# Substitutions at an antibody interface with a DUF357 protein

The target was a DUF357 domain-containing protein from the DPANN group, possibly represented by a single domain.

Target sequence: MYSKNNTEIELESQTIKWLKKAKKKLEEHKNKKNQKKFIIKNADCYIKDTYYFLEQNDYIRGFESIIWAWALLEIGE

Starting antibody Fv: VH: EVQLQQSGPELVKPGASVKMSCKASGYTFTYYSMHWVKQKPGQGLEWIGYIFAKNGETKYNEKFKGKATLTSDKSSSTAYMELSSLTSEDSAVYYCARGRTLEYWGQGTLVTVSA VL: DIVMTQSPATLSVTPGDRVSLSCRASQSVGFFTHWYRQKSHESPRLLIKYDSELDSGIPSRFSGSGSGSDFTLSINSVEPEDVGVYYCQNNYRRIPTFGSGTKLEIK

Modelled complex:
């Protein structure tokens, strides 16, 4: 019913938007005095996965990965 | 280190075809798209198309459909571009560049079309 | 189809100056604008991706900003090695479109 391209464009855009936010938040976690190494390690892995899925034009899995990275960083606050 | 090594310069006659190569190293070839970009002397950059080696998917700038053909060989980690029916308007440097953000570039292949 | 318009066409500066290069898209494009520098007789090099993220190895004097249709590359203290042509690029809908370029020169 709706254009497939419009949904794909939004998924791509949101994946990149949240990728930028998550990377900044990860750097904030790294600069904390009592940094949580498990949070940093796992969030970084999800960020790397996001880059991989973007290159594959797999925006569903890209968005999923970056939302996990963000959620993990929010929990670790 | 990521490297893209392009084939050497070509001097060709109008109406002929030319096929150039871009050999990739330092990364998993099938993980990234390979893009091709044209730059005429003293001018800007013009995107031609990409090929995704994993599945052979291509996408072309409409201006270059029928002019450029993109292929790749996974076993040699090499991307190819063929330009057909050459005219003087095809005289340019042609670059290959990797990935959705064009983060690594080859050194360019100079094509000169001369009567 | 997106047209990327860069200004100024040529910018002549003194080392140490702060400079800004403008790139405008014909419609709103979000986060997909990237910046490249091409030195004389060299291939382009990625400087900034996704509007504001510095590529690995790029000096911190470079920064990017903008959103929607207006994007800026800034150099907070120009060095002689920064001479070259700067291109913006947008790959909205996986169709890369380059701007016309801004030539940066040293007086």
């Amino acid at each position: 019913m709706y254009s497939k391209n419009n949904t794909e464009i939004e998924l791509e855009s949101q994946t990149i938007k949240w990728l930028k936010k998550a990377k900044k938040k990860l750097e904030e976690h790294k600069n904390k005095k009592n940094q949580k190494k498990f949070i940093i390690k796992n969030a970084d892995c999800y960020i790397k996965d996001t880059y991989y899925f973007l290159e594959q034009n797999d925006y569903i899995r890209g968005f999923e990965s970056i939302i996990w990275a963000w959620a993990l960083l929010e929990i670790g606050e | 280190e990521v490297q893209l090594q392009q084939s050497g310069p070509e001097l060709v006659k109008p109406g002929a075809s030319v096929k150039m190569s871009c050999k990739a190293s330092g990364y998993t070839f099938t993980y990234y798209s390979m893009h091709w970009v044209k730059q005429k002397p003293g001018q800007g950059l013009e995107w031609i198309g990409y090929i995704f080696a994993k599945n052979g998917e291509t996408k072309y700038n409409e201006k270059f459909k029928g002019k450029a053909t993109l292929t790749s060989d996974k076993s040699s980690s090499t991307a190819y571009m063929e330009l057909s029916s050459l005219t003087s308007e095809d005289s340019a440097v042609y670059y290959c560049a990797r990935g959705r953000t064009l983060e690594y570039w080859g050194q360019g292949t100079l094509v000169t079309v001369s009567a | 189809d997106i047209v990327m318009t860069q200004s100024p066409a040529t910018l002549s500066v003194t080392p140490g100056d702060r400079v800004s290069l403008s790139c405008r898209a014909s419609q709103s494009v979000g986060f997909f604008t990237h910046w490249y520098r091409q030195k004389s007789h060299e291939s382009p090099r990625l400087l900034i991706k996704y509007d504001s993220e510095l590529d690995s190895g790029i000096p911190s004097r470079f920064s990017g900003s903008g959103s929607g249709s207006d994007f800026t590359l800034s150099i907070n203290s120009v060095e002689p090695e920064d001479v070259g042509v700067y291109y913006c690029q947008n790959n909205y809908r996986r169709i890369p479109t380059f701007g016309s370029g801004t030539k940066l020169e040293i007086k």

The site combined a helical stretch from I9 to K23, contacted mainly by the light chain, with a segment from Y51 to N57, contacted mainly by the heavy chain. Numbering is sequential along each chain, and residues not marked heavy or light belong to the target. All structures were predicted, and the binding outcomes were computed from them rather than measured.

## The heavy-chain loops around E55 and Q56

The first candidate was heavy K54->N/light G30->N. The lysine had hydrogen-bonded to Q56, while the glycine had no stable contact. Following these substitutions, the antibody was predicted to bind more strongly, and it became the working design. The asparagines only grazed Q56 and S13, respectively, so the benefit may have been indirect: light F31 now packed against K20.

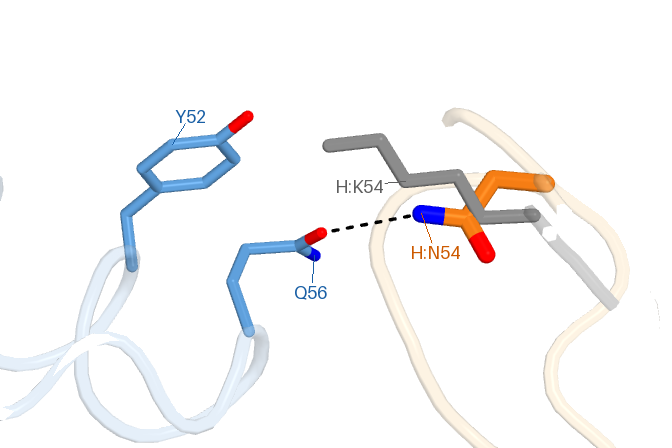
Heavy K54->N near Y52 and Q56, with the old side chain gray, the new one orange and target residues blue. Each close-up shows one of several predicted models, with close polar atoms joined by dashes; the text follows the consensus of the predictions, so the two can differ.

Heavy R100->V/light I95->P replaced an arginine that formed a salt bridge with E12 and engaged L54 and E55, and an isoleucine without steady contacts. For predicted binding, the pair was detrimental. Valine kept only the packing and backbone hydrogen bond to E55. Either the lost contacts or the proline's constraint on its loop could have been responsible.

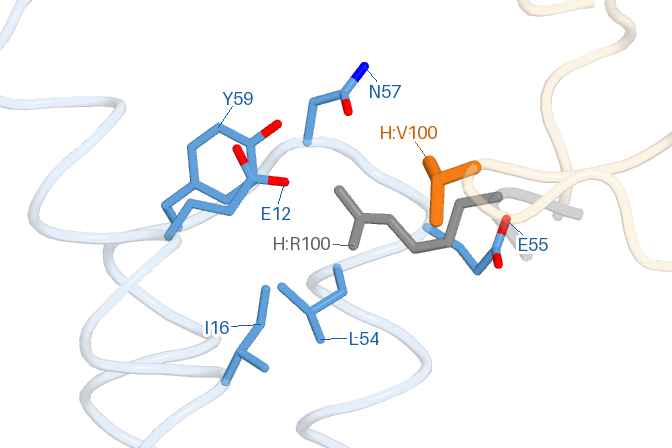
Heavy R100->V with E12, L54, E55, N57 and Y59.

In heavy Y31->W/heavy G99->S, the tyrosine had packed on Y52 and made a backbone hydrogen bond to Q56; the glycine had skirted E55. The prediction classified this mutant as affinity-reducing. Tryptophan preserved the tyrosine's contacts. Heavy S33 gained hydrogen bonds to E55, but heavy R100 stopped packing there, perhaps displaced by the neighboring serine.

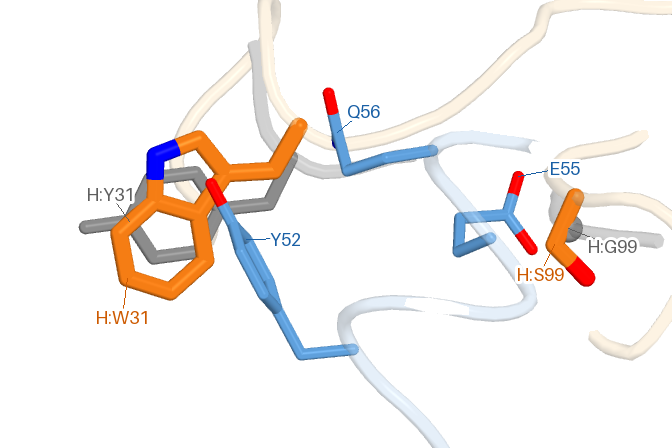
Heavy Y31->W/heavy G99->S with Y52, E55 and Q56.

Heavy Y31->W/light D51->N combined the same tryptophan with replacement of an aspartate at the margin of K20. The modelled interaction suffered greatly. Light F31 lost its packing on I16, K17 and K20, suggesting that the aspartate had helped position the light chain, although the tryptophan may have contributed.

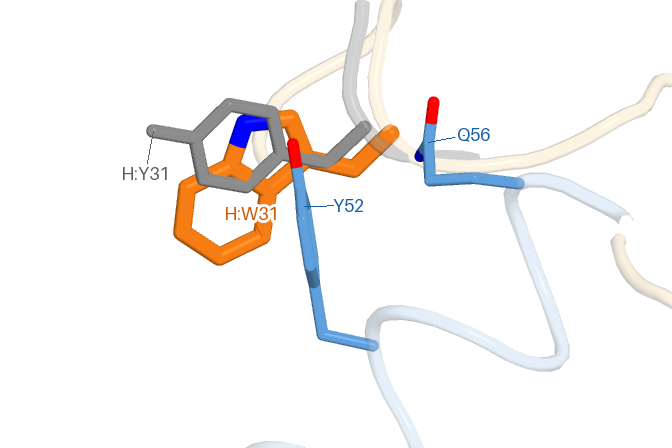
Heavy Y31->W with Y52 and Q56.

## The lysine-rich helix and the heavy-chain rim

Heavy Y31->E/light S52->E altered the tyrosine on Y52 and a serine hydrogen-bonded to K20. According to the prediction, this variant bound about as well as the working design, which was retained. Heavy E31 kept the tyrosine's contacts. Light E52 formed salt bridges with K20 and K24, possibly offset by light E53 no longer packing on K23.

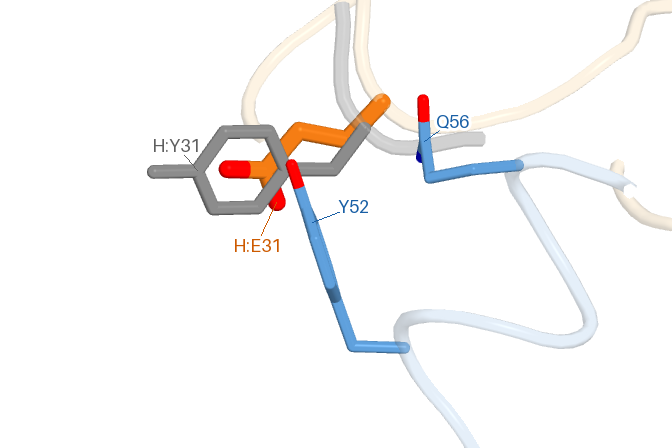
Heavy Y31->E with Y52 and Q56.

Heavy G99->A/light S52->G changed the glycine beside E55 and the serine bonded to K20. Computed binding afterwards was much weaker. No reliable pose emerged, so crowding by the alanine and loss of the serine's bond remained conjectures.

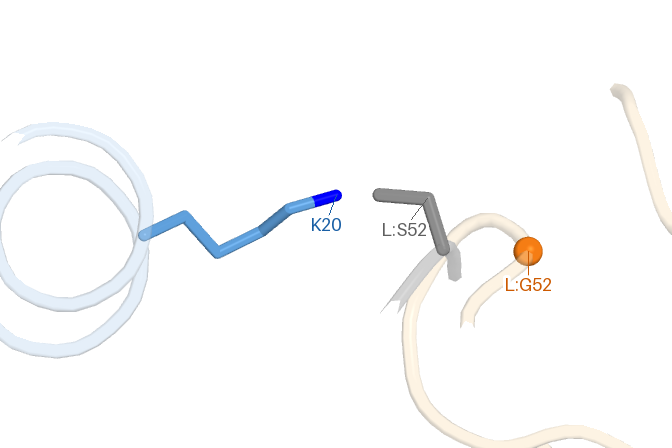
Light S52->G with K20.

Heavy F52->I/light R93->N replaced residues resting on Q56 and I9, respectively. Following this change, the antibody was predicted to bind more strongly, and it became the working design. Isoleucine packed on both Q56 and N57, and asparagine remained on I9. Heavy T30 gained a backbone hydrogen bond to Q56 and heavy S33 bonded to E55, suggesting that the smaller side chain let the heavy loops settle closer, though neither substitution was tested alone.

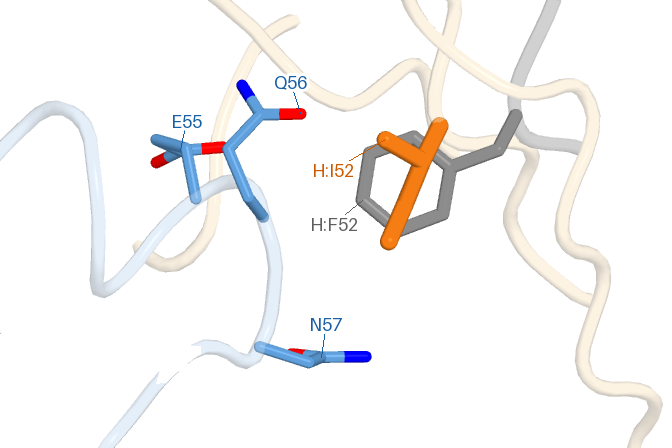
Heavy F52->I with E55, Q56 and N57.

Heavy S33->E/light E53->D altered the serine now bonded to E55 and a glutamate paired with K23. For predicted binding, the combination was roughly neutral and was not kept. Aspartate bridged to both K20 and K23, which may have balanced the repulsion between heavy E33 and E55.

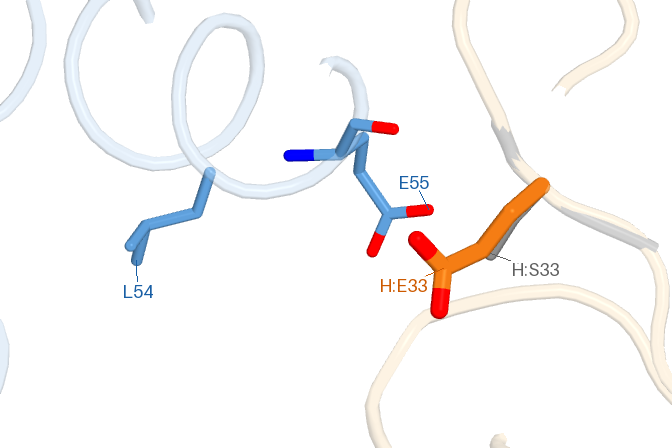
Heavy S33->E with L54 and E55.

In heavy T30->S/light E53->Y, the original residues had supplied a backbone hydrogen bond to Q56 and the K23 salt bridge. The mutant was classified as strongly affinity-reducing in the prediction. Tyrosine packed on K20 but could not replace the charge, while both heavy S30 and heavy Y31 lacked the earlier bonds to Q56. Both sides of the interface had apparently loosened.

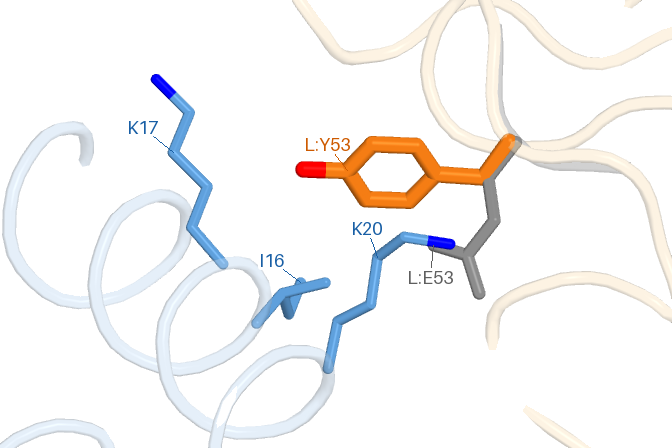
Light E53->Y with I16, K17 and K20, the old binder superimposed on the new pose.

## The light-chain aromatics and the loops facing N57

Heavy G99->I/light F31->L replaced the glycine near E55 and a ring lying across I16, K17 and K20. The modelled interaction suffered severely. Leucine made only a backbone hydrogen bond to K20, and heavy R100 lost its backbone bond to E55. The bulky isoleucine, itself without steady contacts, may have distorted the loop.

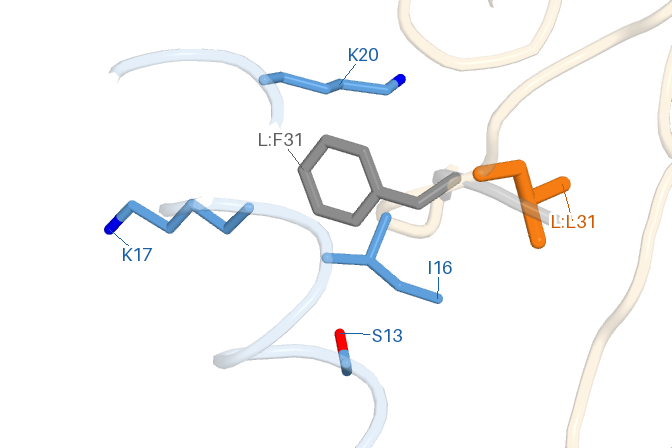
Light F31->L with S13, I16, K17 and K20.

Light F31->D/light Y50->E exchanged that ring and a tyrosine that packed on I16 and bonded through backbone to K20. According to the prediction, the variant bound much like the working design, which stayed in place. Both acids packed on I16, and aspartate paired with K20. Charge complementarity plausibly compensated for lost aromatic surface and for heavy R100 releasing E12.

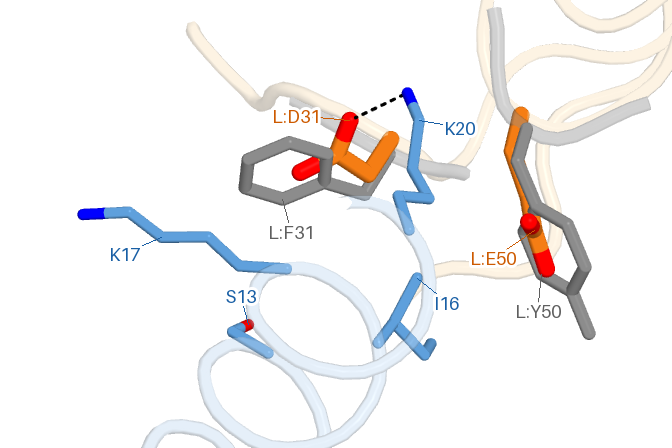
Light F31->D/light Y50->E with S13, I16, K17 and K20.

Light F32->L/light R94->D removed a ring covering E12, S13 and I16, and an arginine that paired with E8 and packed on Y59. Predicted binding afterwards was weaker. Leucine reached only E12. Aspartate bridged to K4 and hydrogen-bonded to Y59 but lay close to E12, so repulsion and reduced packing were both plausible causes.

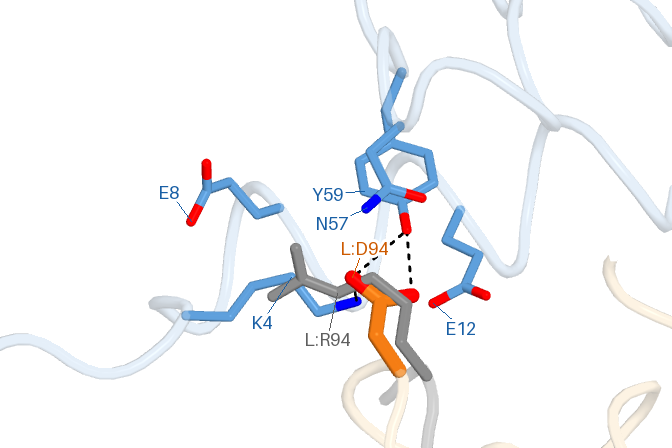
Light R94->D with K4, E8, E12, N57 and Y59.

Heavy Y50->K/heavy G99->R changed a tyrosine hydrogen-bonded to N57 and the glycine beside E55. Following these substitutions, the antibody was expected to bind far more weakly. Lysine kept the N57 bond, and arginine packed on Y51 and E55, but heavy Y32 and heavy R100 lost their packing on E55. Every candidate replacing this glycine had fared worse, suggesting little room there, although each carried a second substitution.

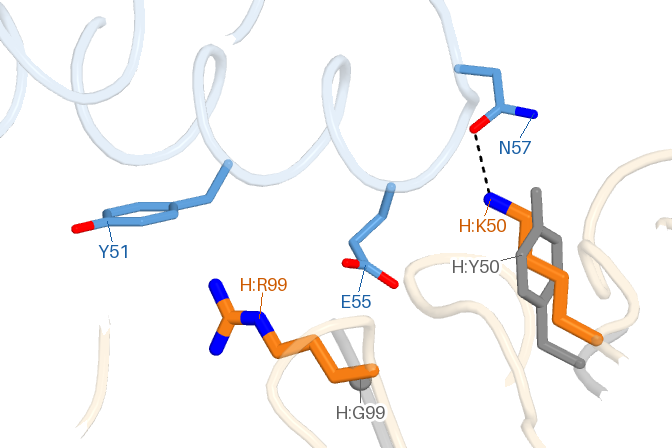
Heavy Y50->K/heavy G99->R with Y51, E55 and N57.

Heavy Y50->F/light F31->W revisited the hydrogen bond to N57 and the ring on I16, K17 and K20. For modelled binding, the pair was about neutral and was set aside. Tryptophan covered the same residues, whereas phenylalanine scarcely reached N57, implying that the tyrosine's hydroxyl was dispensable here.

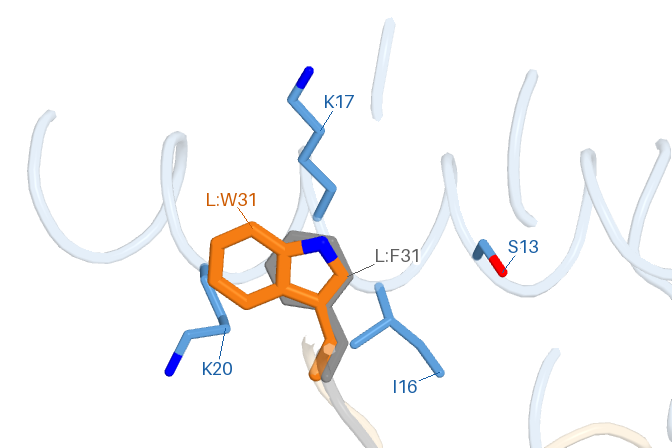
Light F31->W with S13, I16, K17 and K20.

## The Y52 to N57 segment and the light-chain periphery

Heavy Y31->T/heavy N54->I replaced the tyrosine contacting Y52 and Q56 and an asparagine at their fringe. The prediction classed this mutant as affinity-reducing. The new residues reproduced the old contacts, but heavy T30 lost its bond to Q56, and heavy I52 and heavy E57 released N57. The two branched side chains may have shifted their neighbors.

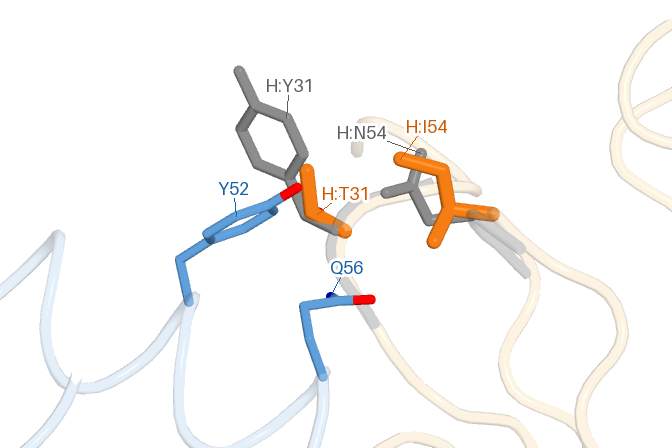
Heavy Y31->T/heavy N54->I with Y52 and Q56.

Heavy S33->T/heavy Y50->F altered hydrogen-bond partners of E55 and N57, respectively. The computed interaction was essentially unaffected, and the working design stood. Threonine conserved the serine's bonds, probably through its similar hydroxyl, and the lost tyrosine bond again appeared to matter little.

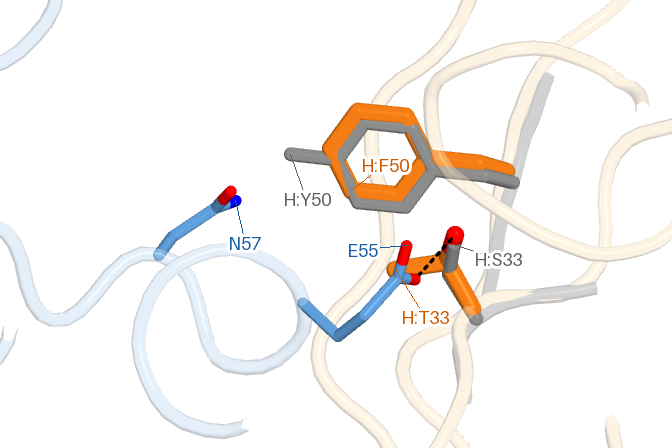
Heavy S33->T/heavy Y50->F with E55 and N57.

Heavy S33->K/heavy R100->V replaced the serine on E55 and the arginine then contacting E12, L54, E55, N57 and Y59. According to the prediction, this variant bound better than the working design and succeeded it. Both new residues packed on E55 and made backbone hydrogen bonds to it, and lysine also bonded to N57. Because the valine had earlier appeared in a weaker candidate, its effect probably depended on context; here, lysine may have taken over part of the arginine's role.

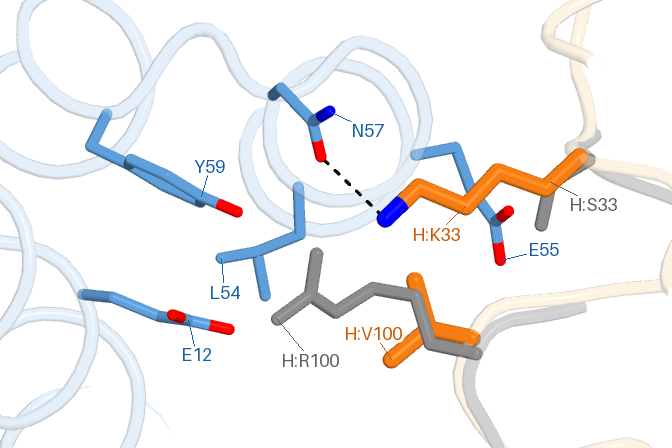
Heavy S33->K/heavy R100->V with E12, L54, E55, N57 and Y59.

Light S52->D/light Y92->A changed the serine bonded to K20 and a tyrosine resting on I9. Predicted binding afterwards was about the same, and the pair was not adopted. Aspartate formed a salt bridge with K20, possibly offsetting the alanine's loss of contact with I9.

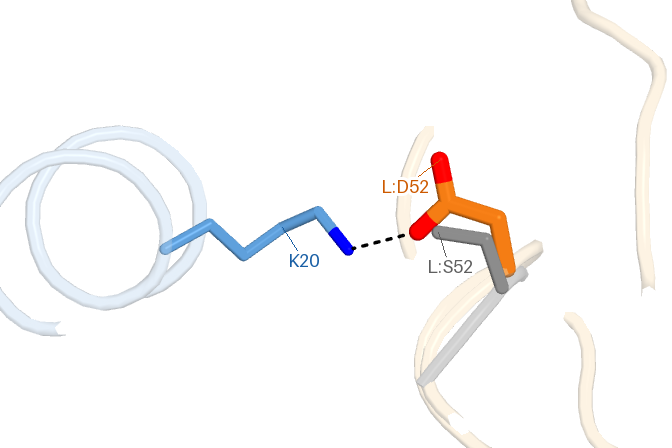
Light S52->D with K20.

## The interface as a whole

The best design carried heavy S33->K/heavy F52->I/heavy K54->N/heavy R100->V/light G30->N/light R93->N. It had a confidently modelled interface and was predicted to bind far better than the starting antibody.

Final sequence: VH: EVQLQQSGPELVKPGASVKMSCKASGYTFTYYKMHWVKQKPGQGLEWIGYIIANNGETKYNEKFKGKATLTSDKSSSTAYMELSSLTSEDSAVYYCARGVTLEYWGQGTLVTVSA VL: DIVMTQSPATLSVTPGDRVSLSCRASQSVNFFTHWYRQKSHESPRLLIKYDSELDSGIPSRFSGSGSGSDFTLSINSVEPEDVGVYYCQNNYNRIPTFGSGTKLEIK

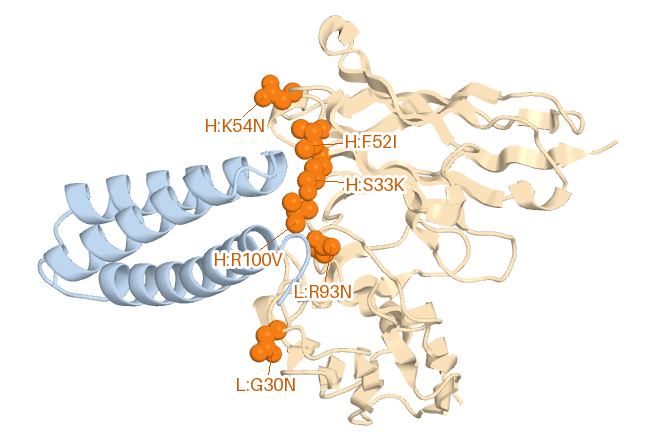
The final complex, with the target pale blue, the binder pale orange and side chains differing from the start as orange spheres.

The predictions favored a heavy chain fitted closely around E55, Q56 and N57, with backbone hydrogen bonds from heavy positions 30, 31, 33 and 100. Lysine at heavy 33 paired with valine at heavy 100 suited this segment, as did isoleucine at heavy 52, asparagine at heavy 54 and glycine at heavy 99. On the light chain, they favored aromatic rings at 31, 32 and 50 over the helix around I16, although acids at 31 and 50 together were tolerated. An acid at light 53 complemented K23, serine or an acid at light 52 suited K20, and arginine at light 94 matched E8.

Because substitutions came in pairs, the cautions were inferences. The predictions argued against any side chain at heavy 99, tryptophan at heavy 31, removing the negative charge at light 51 or 53, and shrinking light F32 while placing an acid at light 94, near E12.